Engineer: What surface does this minibinder cover on FlgC, the flagellar basal body rod protein from Armatimonas sp.?

The target sequence is MSITSLRISGSGLTAERARLDAISRNIANVETTRRADGQPGPYLRQSVPFEAITSENGQLGGVKVLETIEFSEKDKPLKEVFMPGHVHADRKTGILKLPNVDIIEEMVDMIAATRAYEANIGAANATKSMIAHAIELGRL

The 85-residue starting design is DDAEEVIAKISKKIEKEFLKILKPAKKNKKISKKELKELLKAAKKLKKAAKDMADDDDDDDDGGLEFLIMMAAILIKLAKKLMKS

In silico complex, binder last:
């Protein structure tokens, strides 16, 4: 019976839900020109990276969700649109800076999250079935 | 029939509709508002079905259902945003 399978499945589901949270925030803020946290400029795209947890024998022990990161302007350029009537548009050029969020990229990330979820659900269900059968055999 | 079969059918339709939107969007082609409305309808049905099943199941396998509820909510938001563009 492998405890490692249960941990990978559980931490994978946690990681994919955290990834969906970041996707949701990016979509909700795709046109947010000023951040609520007082930082200058528009909302910056967020991502949730994660790292594999390695067991003592080098075998994969699970997935650790790392802290949410923001993509700075240097990492991912802001979108620029001509919108001189907007209160946050540059008065000289009429250019409005929008978040570095691309809806298409978020859609692609959702596919990746869904596929990881399906794999984790399959692994978790198989492990649960094996544990349930072992318990039944042990009961008498 | 049962809730799992309903969720599976809706999820399959969502994948189909999602790809009909994603493929032209990746090629900078116009996205059909008809396809966006179909995705919105399917996502709302998925969200309701997954929530109903989660309530009935009472903490058994909620991680999988919670993922589906979150995904459906995001798809609803996405479809609405794209229809306004």
């Amino acid at each position: 019976m492998s405890i490692t399978s249960l941990r990978i499945s559980g931490s994978g589901l946690t990681a994919e839900r955290a990834r969906l949270d970041a996707i949701s925030r990016n979509i909700a803020n795709v046109e947010t020109t000023r951040r609520a946290d007082g930082q200058p400029g528009p909302y910056l795209r967020q991502s949730v990276p994660f790292e594999a947890i390695t067991s003592e024998n080098g075998q994969l022990g699970g997935v650790k969700v790392l802290e949410t990161i923001e993509f700075s302007e240097k990492d991912k350029p802001l979108k620029e649109v001509f919108m001189p009537g907007h209160v946050h548009a540059d008065r000289k050029t009429g250019i409005l800076k929008l978040p570095n969020v691309d809806i298409i990229e978020e859609m692609v990330d959702m596919i990746a999250a869904t596929r990881a979820y399906e794999a984790n659900i399959g692994a978790a269900n198989a492990t649960k079935s094996m544990i349930a059968h072992a318990i039944e055999l042990g009961r008498l | 029939d049962d809730a799992e079969e309903v969720i599976a059918k809706i999820s399959k339709k969502i994948e189909k509709e999602f790809l009909k939107i994603l493929k032209p969007a990746k090629k900078n082609k116009k996205i059909s508002k008809k396809e966006l409305k179909e995705l919105l309808k399917a996502a709302k049905k998925l969200k309701k079905a997954a929530k109903d099943m989660a309530d009935d199941d009472d903490d058994d396998d909620d991680g999988g259902l919670e993922f589906l509820i979150m995904m459906a909510a995001i798809l609803i938001k996405l479809a609405k945003k794209l229809m306004k563009s």

Analyst: It covers a largely hydrophobic, helical face. Binder helix 1 lays Phe18, Ile21, Leu22 and Ala25 across the target's Ile104, Met107, Val108 and Ile111. Binder helix 3 runs from Phe67, against target Leu20 and Tyr117, to Lys81, against target Ile27 and Val30. All structures and outcomes here are computed, not measured.

Engineer: What happens with F18L, L19D and A25Q together?

Analyst: They are predicted to be strongly deleterious. Binder Leu18 still meets target Met107 and Ile111, Gln25 stays on target Ile104, and Asp19 gains a salt bridge to target Arg115. Helix 3 loses some contacts, including a hydrogen bond to target Ser24. Leucine may fill the phenylalanine's space poorly, but no swap is isolated.

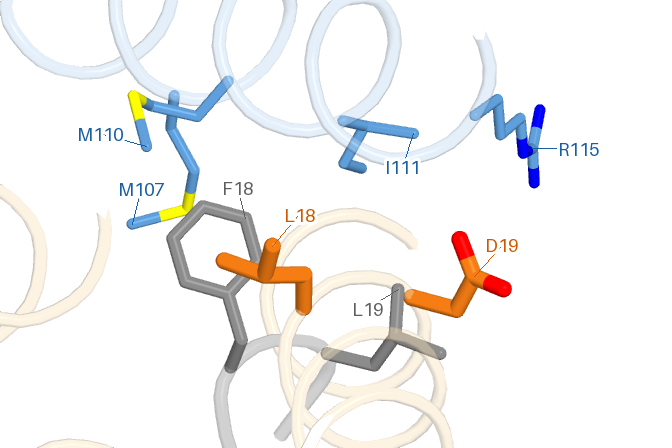
F18L and L19D near target Met107, Met110, Ile111 and Arg115, with old side chains gray, new ones orange and target residues blue. Dashes in these pictures mark polar contacts in a single prediction; the text goes by what most predictions agree on, which may be fewer bonds.

Engineer: How about L22S, A25D and K81R?

Analyst: These are expected to reduce affinity sharply, and no reliable bound arrangement emerges. Binder Leu22 and Ala25 normally cover target Met107, Val108 and Ile104, so polar replacements probably suit that greasy patch badly. The effect of replacing Lys81, beside target Ile27 and Val30, cannot be separated.

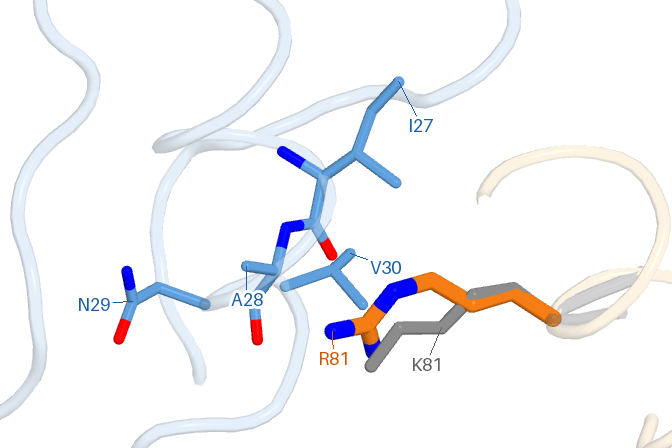
K81R, overlaid on the earlier design's pose, near target Ile27, Ala28, Asn29 and Val30.

Engineer: And E35L, in binder helix 2?

Analyst: That swap is predicted to be beneficial and is carried forward in the best design so far. Neither glutamate nor leucine holds a steady contact with the target, so the interface does not explain the gain. Leucine might stabilize the binder's own fold.

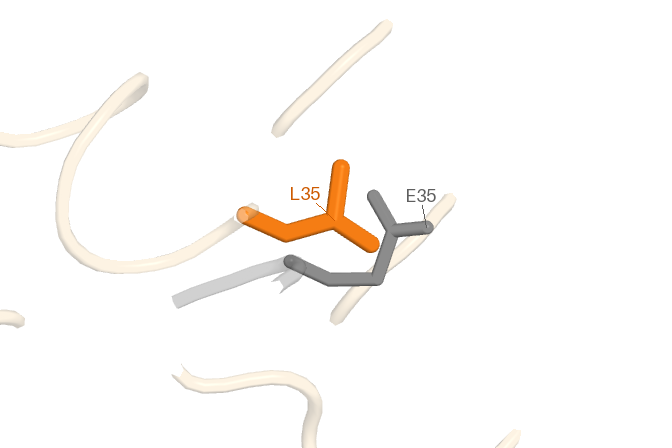
E35L, with no target residue close enough to be drawn.

Engineer: On that background, what do L22I, M70L and L78M do?

Analyst: The set is predicted to be highly deleterious. Binder Ile22 keeps leucine's partners, and Met78 reaches beyond target Met107 to Ile27, Glu106 and Met110. Binder Leu70 retains target Leu20 but gives up Arg17 and Asp21, while Phe67 also loses that arginine. Those losses, or isoleucine's poorer fit in a helix, may outweigh the added packing.

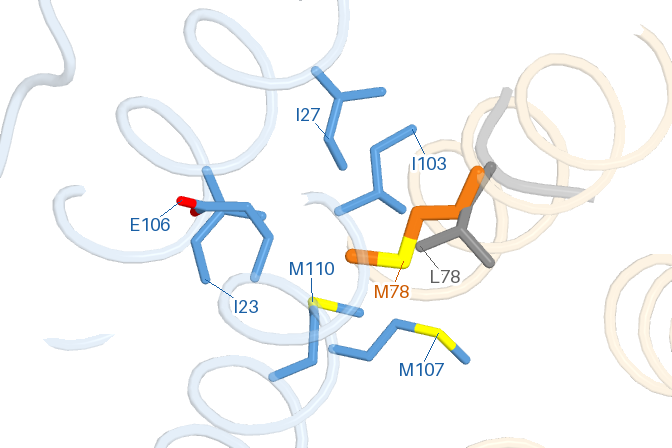
L78M among target Ile23, Ile27, Ile103, Glu106, Met107 and Met110.

Engineer: What if L78M comes with F18Q and G63D?

Analyst: That design is expected to reduce affinity greatly, and its placement on the target is uncertain. Glutamine removes the binder's ring from target Met107 and Ile111, while aspartate adds bulk and charge where glycine grazes target Leu13 and Arg17. Either could contribute.

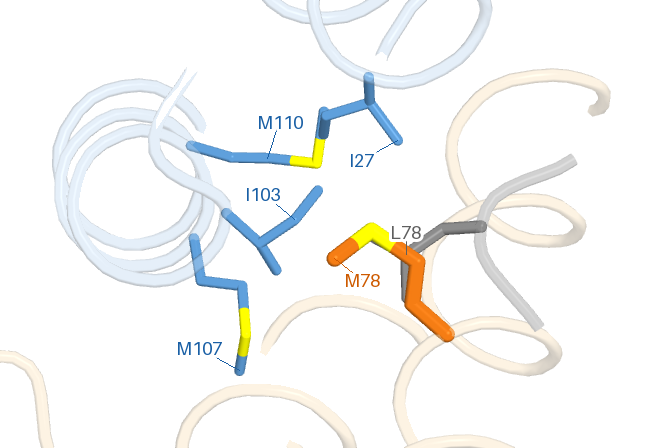
L78M beside target Ile27, Ile103, Met107 and Met110.

Engineer: What does E66S do alone?

Analyst: It is predicted to be deleterious. In the best design so far, binder Glu66 forms a salt bridge with target Arg17. The short, uncharged serine hardly reaches that arginine, which suggests the charge pair is useful.

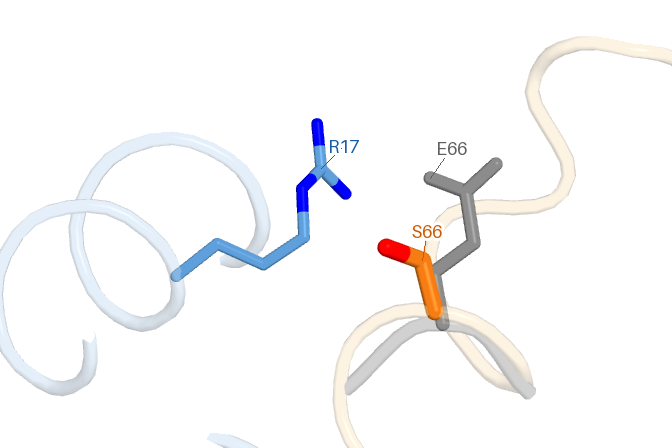
E66S next to target Arg17.

Engineer: How do F18Q, L19I and M70L fare?

Analyst: They are predicted to be severely deleterious, leaving no dependable pose to read contacts from. The swaps alter both binding helices: Phe18 and Leu19 near target Ile111, and Met70 over target Arg17, Leu20 and Asp21. Losing the aromatic ring is a plausible cause, though this design does not isolate it.

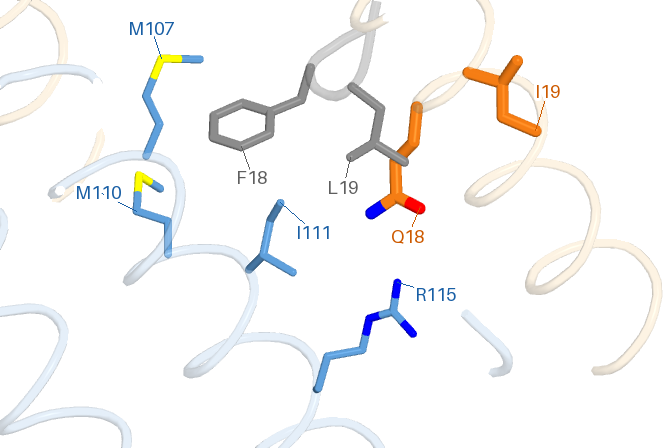
F18Q and L19I, overlaid on the earlier design's pose, near target Met107, Met110, Ile111 and Arg115.

Engineer: What about L22P, L65I and F67V?

Analyst: This combination is expected to reduce affinity substantially, and the binder finds no convincing placement. Proline probably disrupts helix 1 where Leu22 covers target Met107 and Val108. Valine is likely too small to replace Phe67, which spans target Glu16, Arg17, Leu20, Ala113, Thr114 and Tyr117. Binder Leu65 has no steady contact to lose.

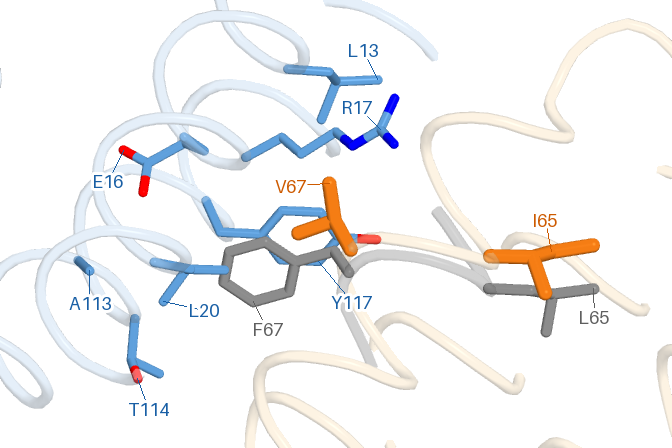
F67V and L65I with target Leu13, Glu16, Arg17, Leu20, Ala113, Thr114 and Tyr117.

Engineer: And L75S by itself?

Analyst: It is predicted to be neutral, so the best design so far stands. Serine gives up most of leucine's contact with target Met110, but binder Met71 now rests there. Binder Leu19 and Leu22 also pick up target Ile111 and Ile104, respectively. These gains may offset the loss.

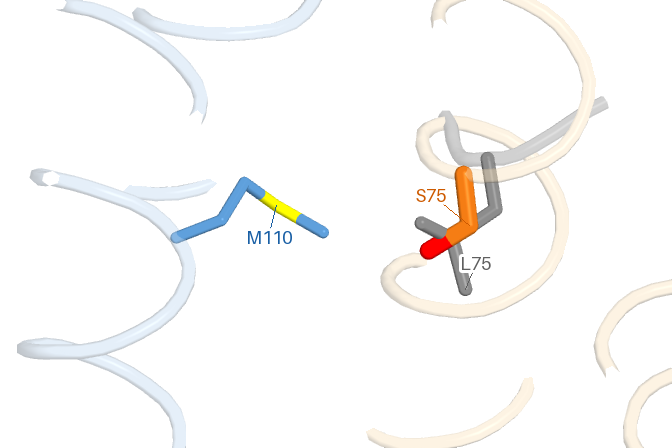
L75S beside target Met110.

Engineer: What comes of I7F?

Analyst: This swap is predicted to be strongly deleterious. Binder Ile7 has no steady partner on the target, whereas Phe7 lies against target Tyr117 and Ile121, and binder Glu4 gains a hydrogen bond to target Asn125. The added contacts do not explain the outcome.

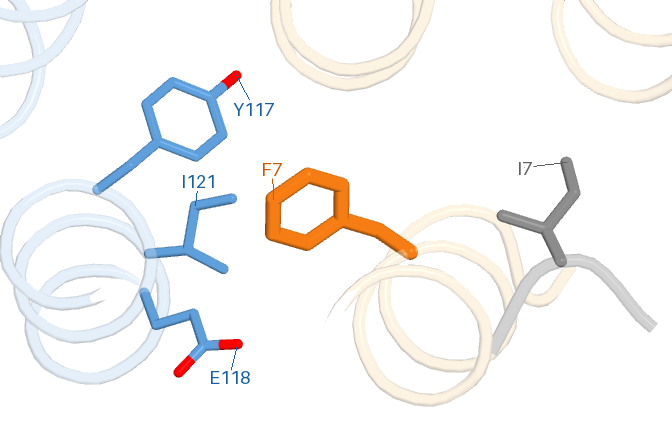
I7F near target Tyr117, Glu118 and Ile121, with the old binder overlaid on the new pose.

Engineer: Suppose the swaps are E4S, G64L and M71I?

Analyst: Together they are expected to reduce affinity markedly. Binder Leu64 keeps its backbone hydrogen bond to target Tyr117 and adds packing there and on Ile121, but binder Leu68 loses that tyrosine. Ile71 settles on target Leu20, and Ser4 stays unengaged. Bulk in place of glycine may displace neighboring packing, although the swaps' effects are entangled.

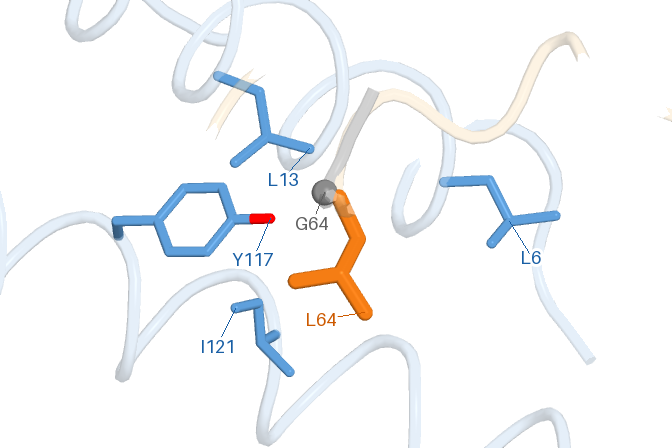
G64L among target Leu6, Leu13, Tyr117 and Ile121.

Engineer: What about E4D alone?

Analyst: It is predicted to be highly deleterious, despite preserving the charge. Binder Glu4 has no steady contact, and Asp4 only brushes target Ile121, Asn125 and Lys128. Farther away, Ala25 loses target Ile104 and Phe67 loses target Thr114, while Leu19 gains target Ile111. The binder may shift, but the local contacts hardly explain so large an effect.

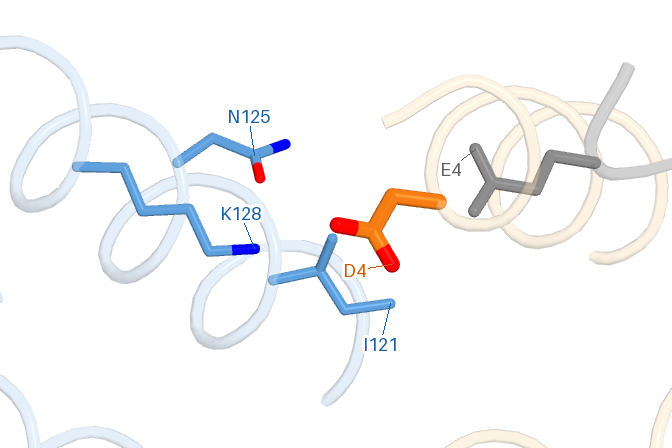
E4D near target Ile121, Asn125 and Lys128, with the old binder overlaid on the new pose.

Engineer: How does a design with M70L, L75S and L78M compare?

Analyst: It is expected to enhance affinity and becomes the best design so far, keeping all three swaps alongside E35L. Where binder Leu78 meets only target Met107, Met78 also reaches Ile27, Ile103, Glu106 and Met110, as suits a long, flexible hydrophobic chain. Leu70 keeps just target Leu20, and Ser75 largely yields target Met110 to Met71. Leu19 and Lys81 gain packing, while Lys77 loses its hydrogen bond to target Ser24.

No swap earns the credit alone. L75S is neutral by itself, and the other two fare badly with L22I. Either that isoleucine is costly, or the small serine helps its neighbors settle, or both.

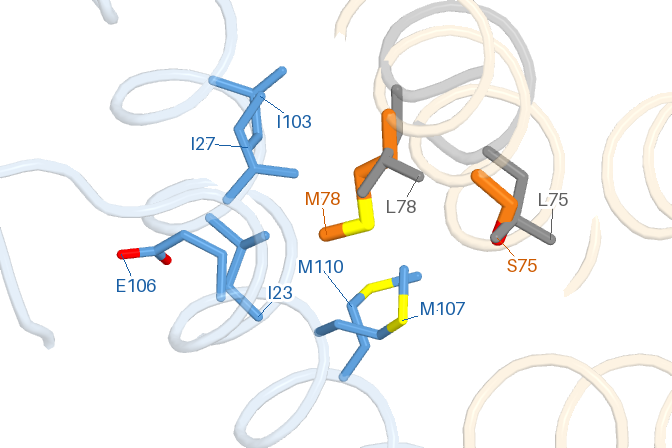
L78M and L75S with target Ile23, Ile27, Ile103, Glu106, Met107 and Met110.

Engineer: From there, what does F18Q do on its own?

Analyst: It is predicted to be severely deleterious. Binder Phe18 covers target Met107, Met110 and Ile111, and with glutamine there is no trustworthy bound pose. This isolates the swap and suggests that a polar amide is a poor substitute for the ring on this nonpolar patch.

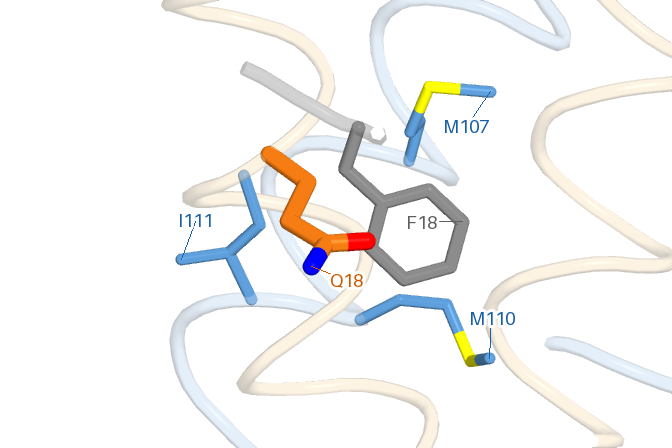
F18Q, overlaid on the earlier design's pose, beside target Met107, Met110 and Ile111.

Engineer: And D61N, F67Y and S75E?

Analyst: They are expected to reduce affinity greatly. Binder Tyr67 hydrogen bonds to the backbone of target Ala113 and gains Leu13 but loses Thr114. Glu75 lies on target Met110, while Asn61, like the aspartate, only skims a target loop. Burying a hydroxyl or pressing a charge against methionine could cost more than the new contacts repay.

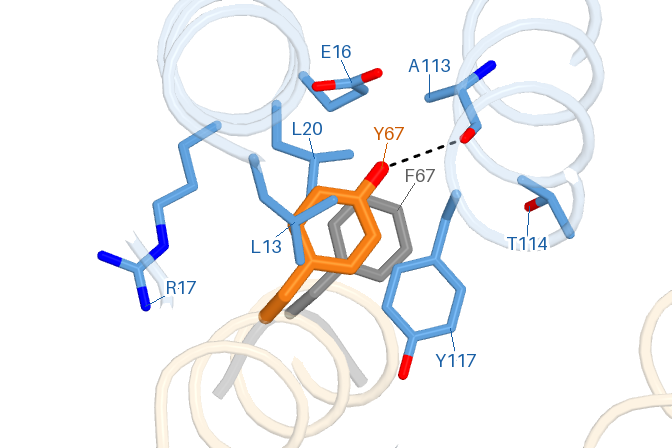
F67Y among target Leu13, Glu16, Arg17, Leu20, Ala113, Thr114 and Tyr117.

Engineer: What is the effect of A25F?

Analyst: It is predicted to be neutral and is not kept. Both alanine and phenylalanine touch target Ile104, but with the ring present, binder Leu82 loses that same residue. The extra bulk seems to trade one contact for another.

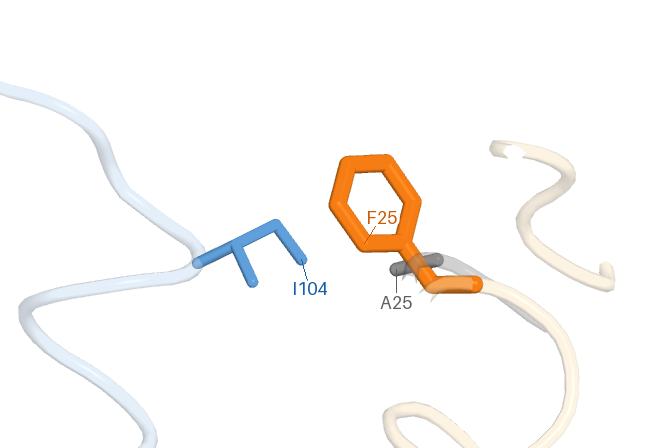
A25F next to target Ile104.

Engineer: What about E15Q, F18Q and L70Q?

Analyst: That design is predicted to be deleterious. Binder Gln15 gives up a salt bridge to target Arg115, but touches Ile111 and replaces a like-charge encounter with Glu118 by a hydrogen bond. Gln70 keeps target Leu20 and hydrogen bonds to Asp21. However, Gln18 scarcely reaches target Ile111, and binder Ile21 and Leu22 lose target Met107 and Val108, respectively. The new polar contacts may soften the loss of the ring without making up for it.

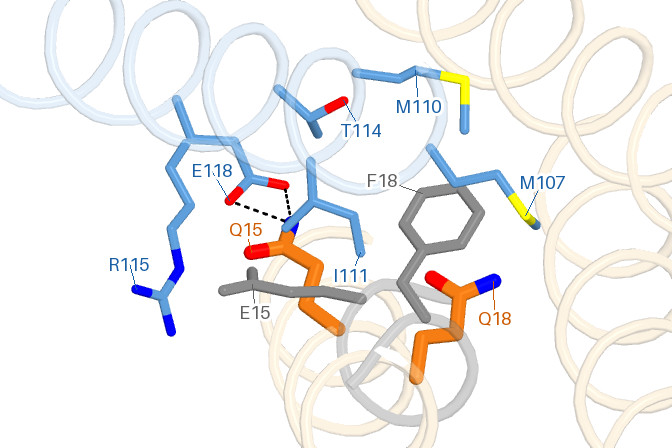
E15Q and F18Q near target Met107, Met110, Ile111, Thr114, Arg115 and Glu118.

Engineer: Which design is best overall?

Analyst: The one carrying E35L, M70L, L75S and L78M. Together these are expected to enhance affinity greatly over the start, and the interface is predicted with confidence.

Its sequence is DDAEEVIAKISKKIEKEFLKILKPAKKNKKISKKLLKELLKAAKKLKKAAKDMADDDDDDDDGGLEFLILMAAISIKMAKKLMKS

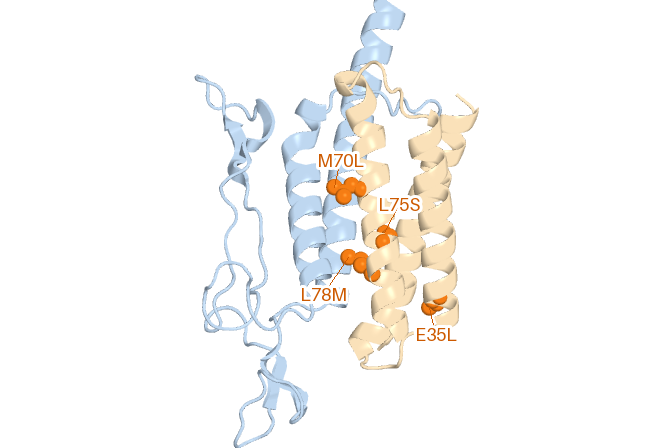
The whole final complex, with the target pale blue, the binder pale orange and the side chains changed by E35L, M70L, L75S and L78M as orange spheres.

Engineer: So what does this target want from a binder?

Analyst: The predictions favor hydrophobic coverage from two helices. On helix 1, that means an aromatic Phe18 over target Met107, Met110 and Ile111, with Leu22 over target Ile104, Met107 and Val108. On helix 3, Phe67 fills the space between target Leu20 and Tyr117, Ile74 bridges target Leu20 and Met110, and a flexible Met78 reaches target Ile27 and Ile103. That methionine is favored in company with Leu70 and a small Ser75. An acidic residue at binder position 66 pairs with target Arg17, and Leu35 helps from outside the interface.

The clearest things to avoid are glutamine at binder position 18, losing the charge at 66, and the poorly explained I7F and E4D. Changes to Leu22, Gly64 and Phe67 also look unfavorable, though that evidence comes only from combined swaps. Extra bulk at 25 brings no predicted gain, and added contacts alone are a poor guide to a better design.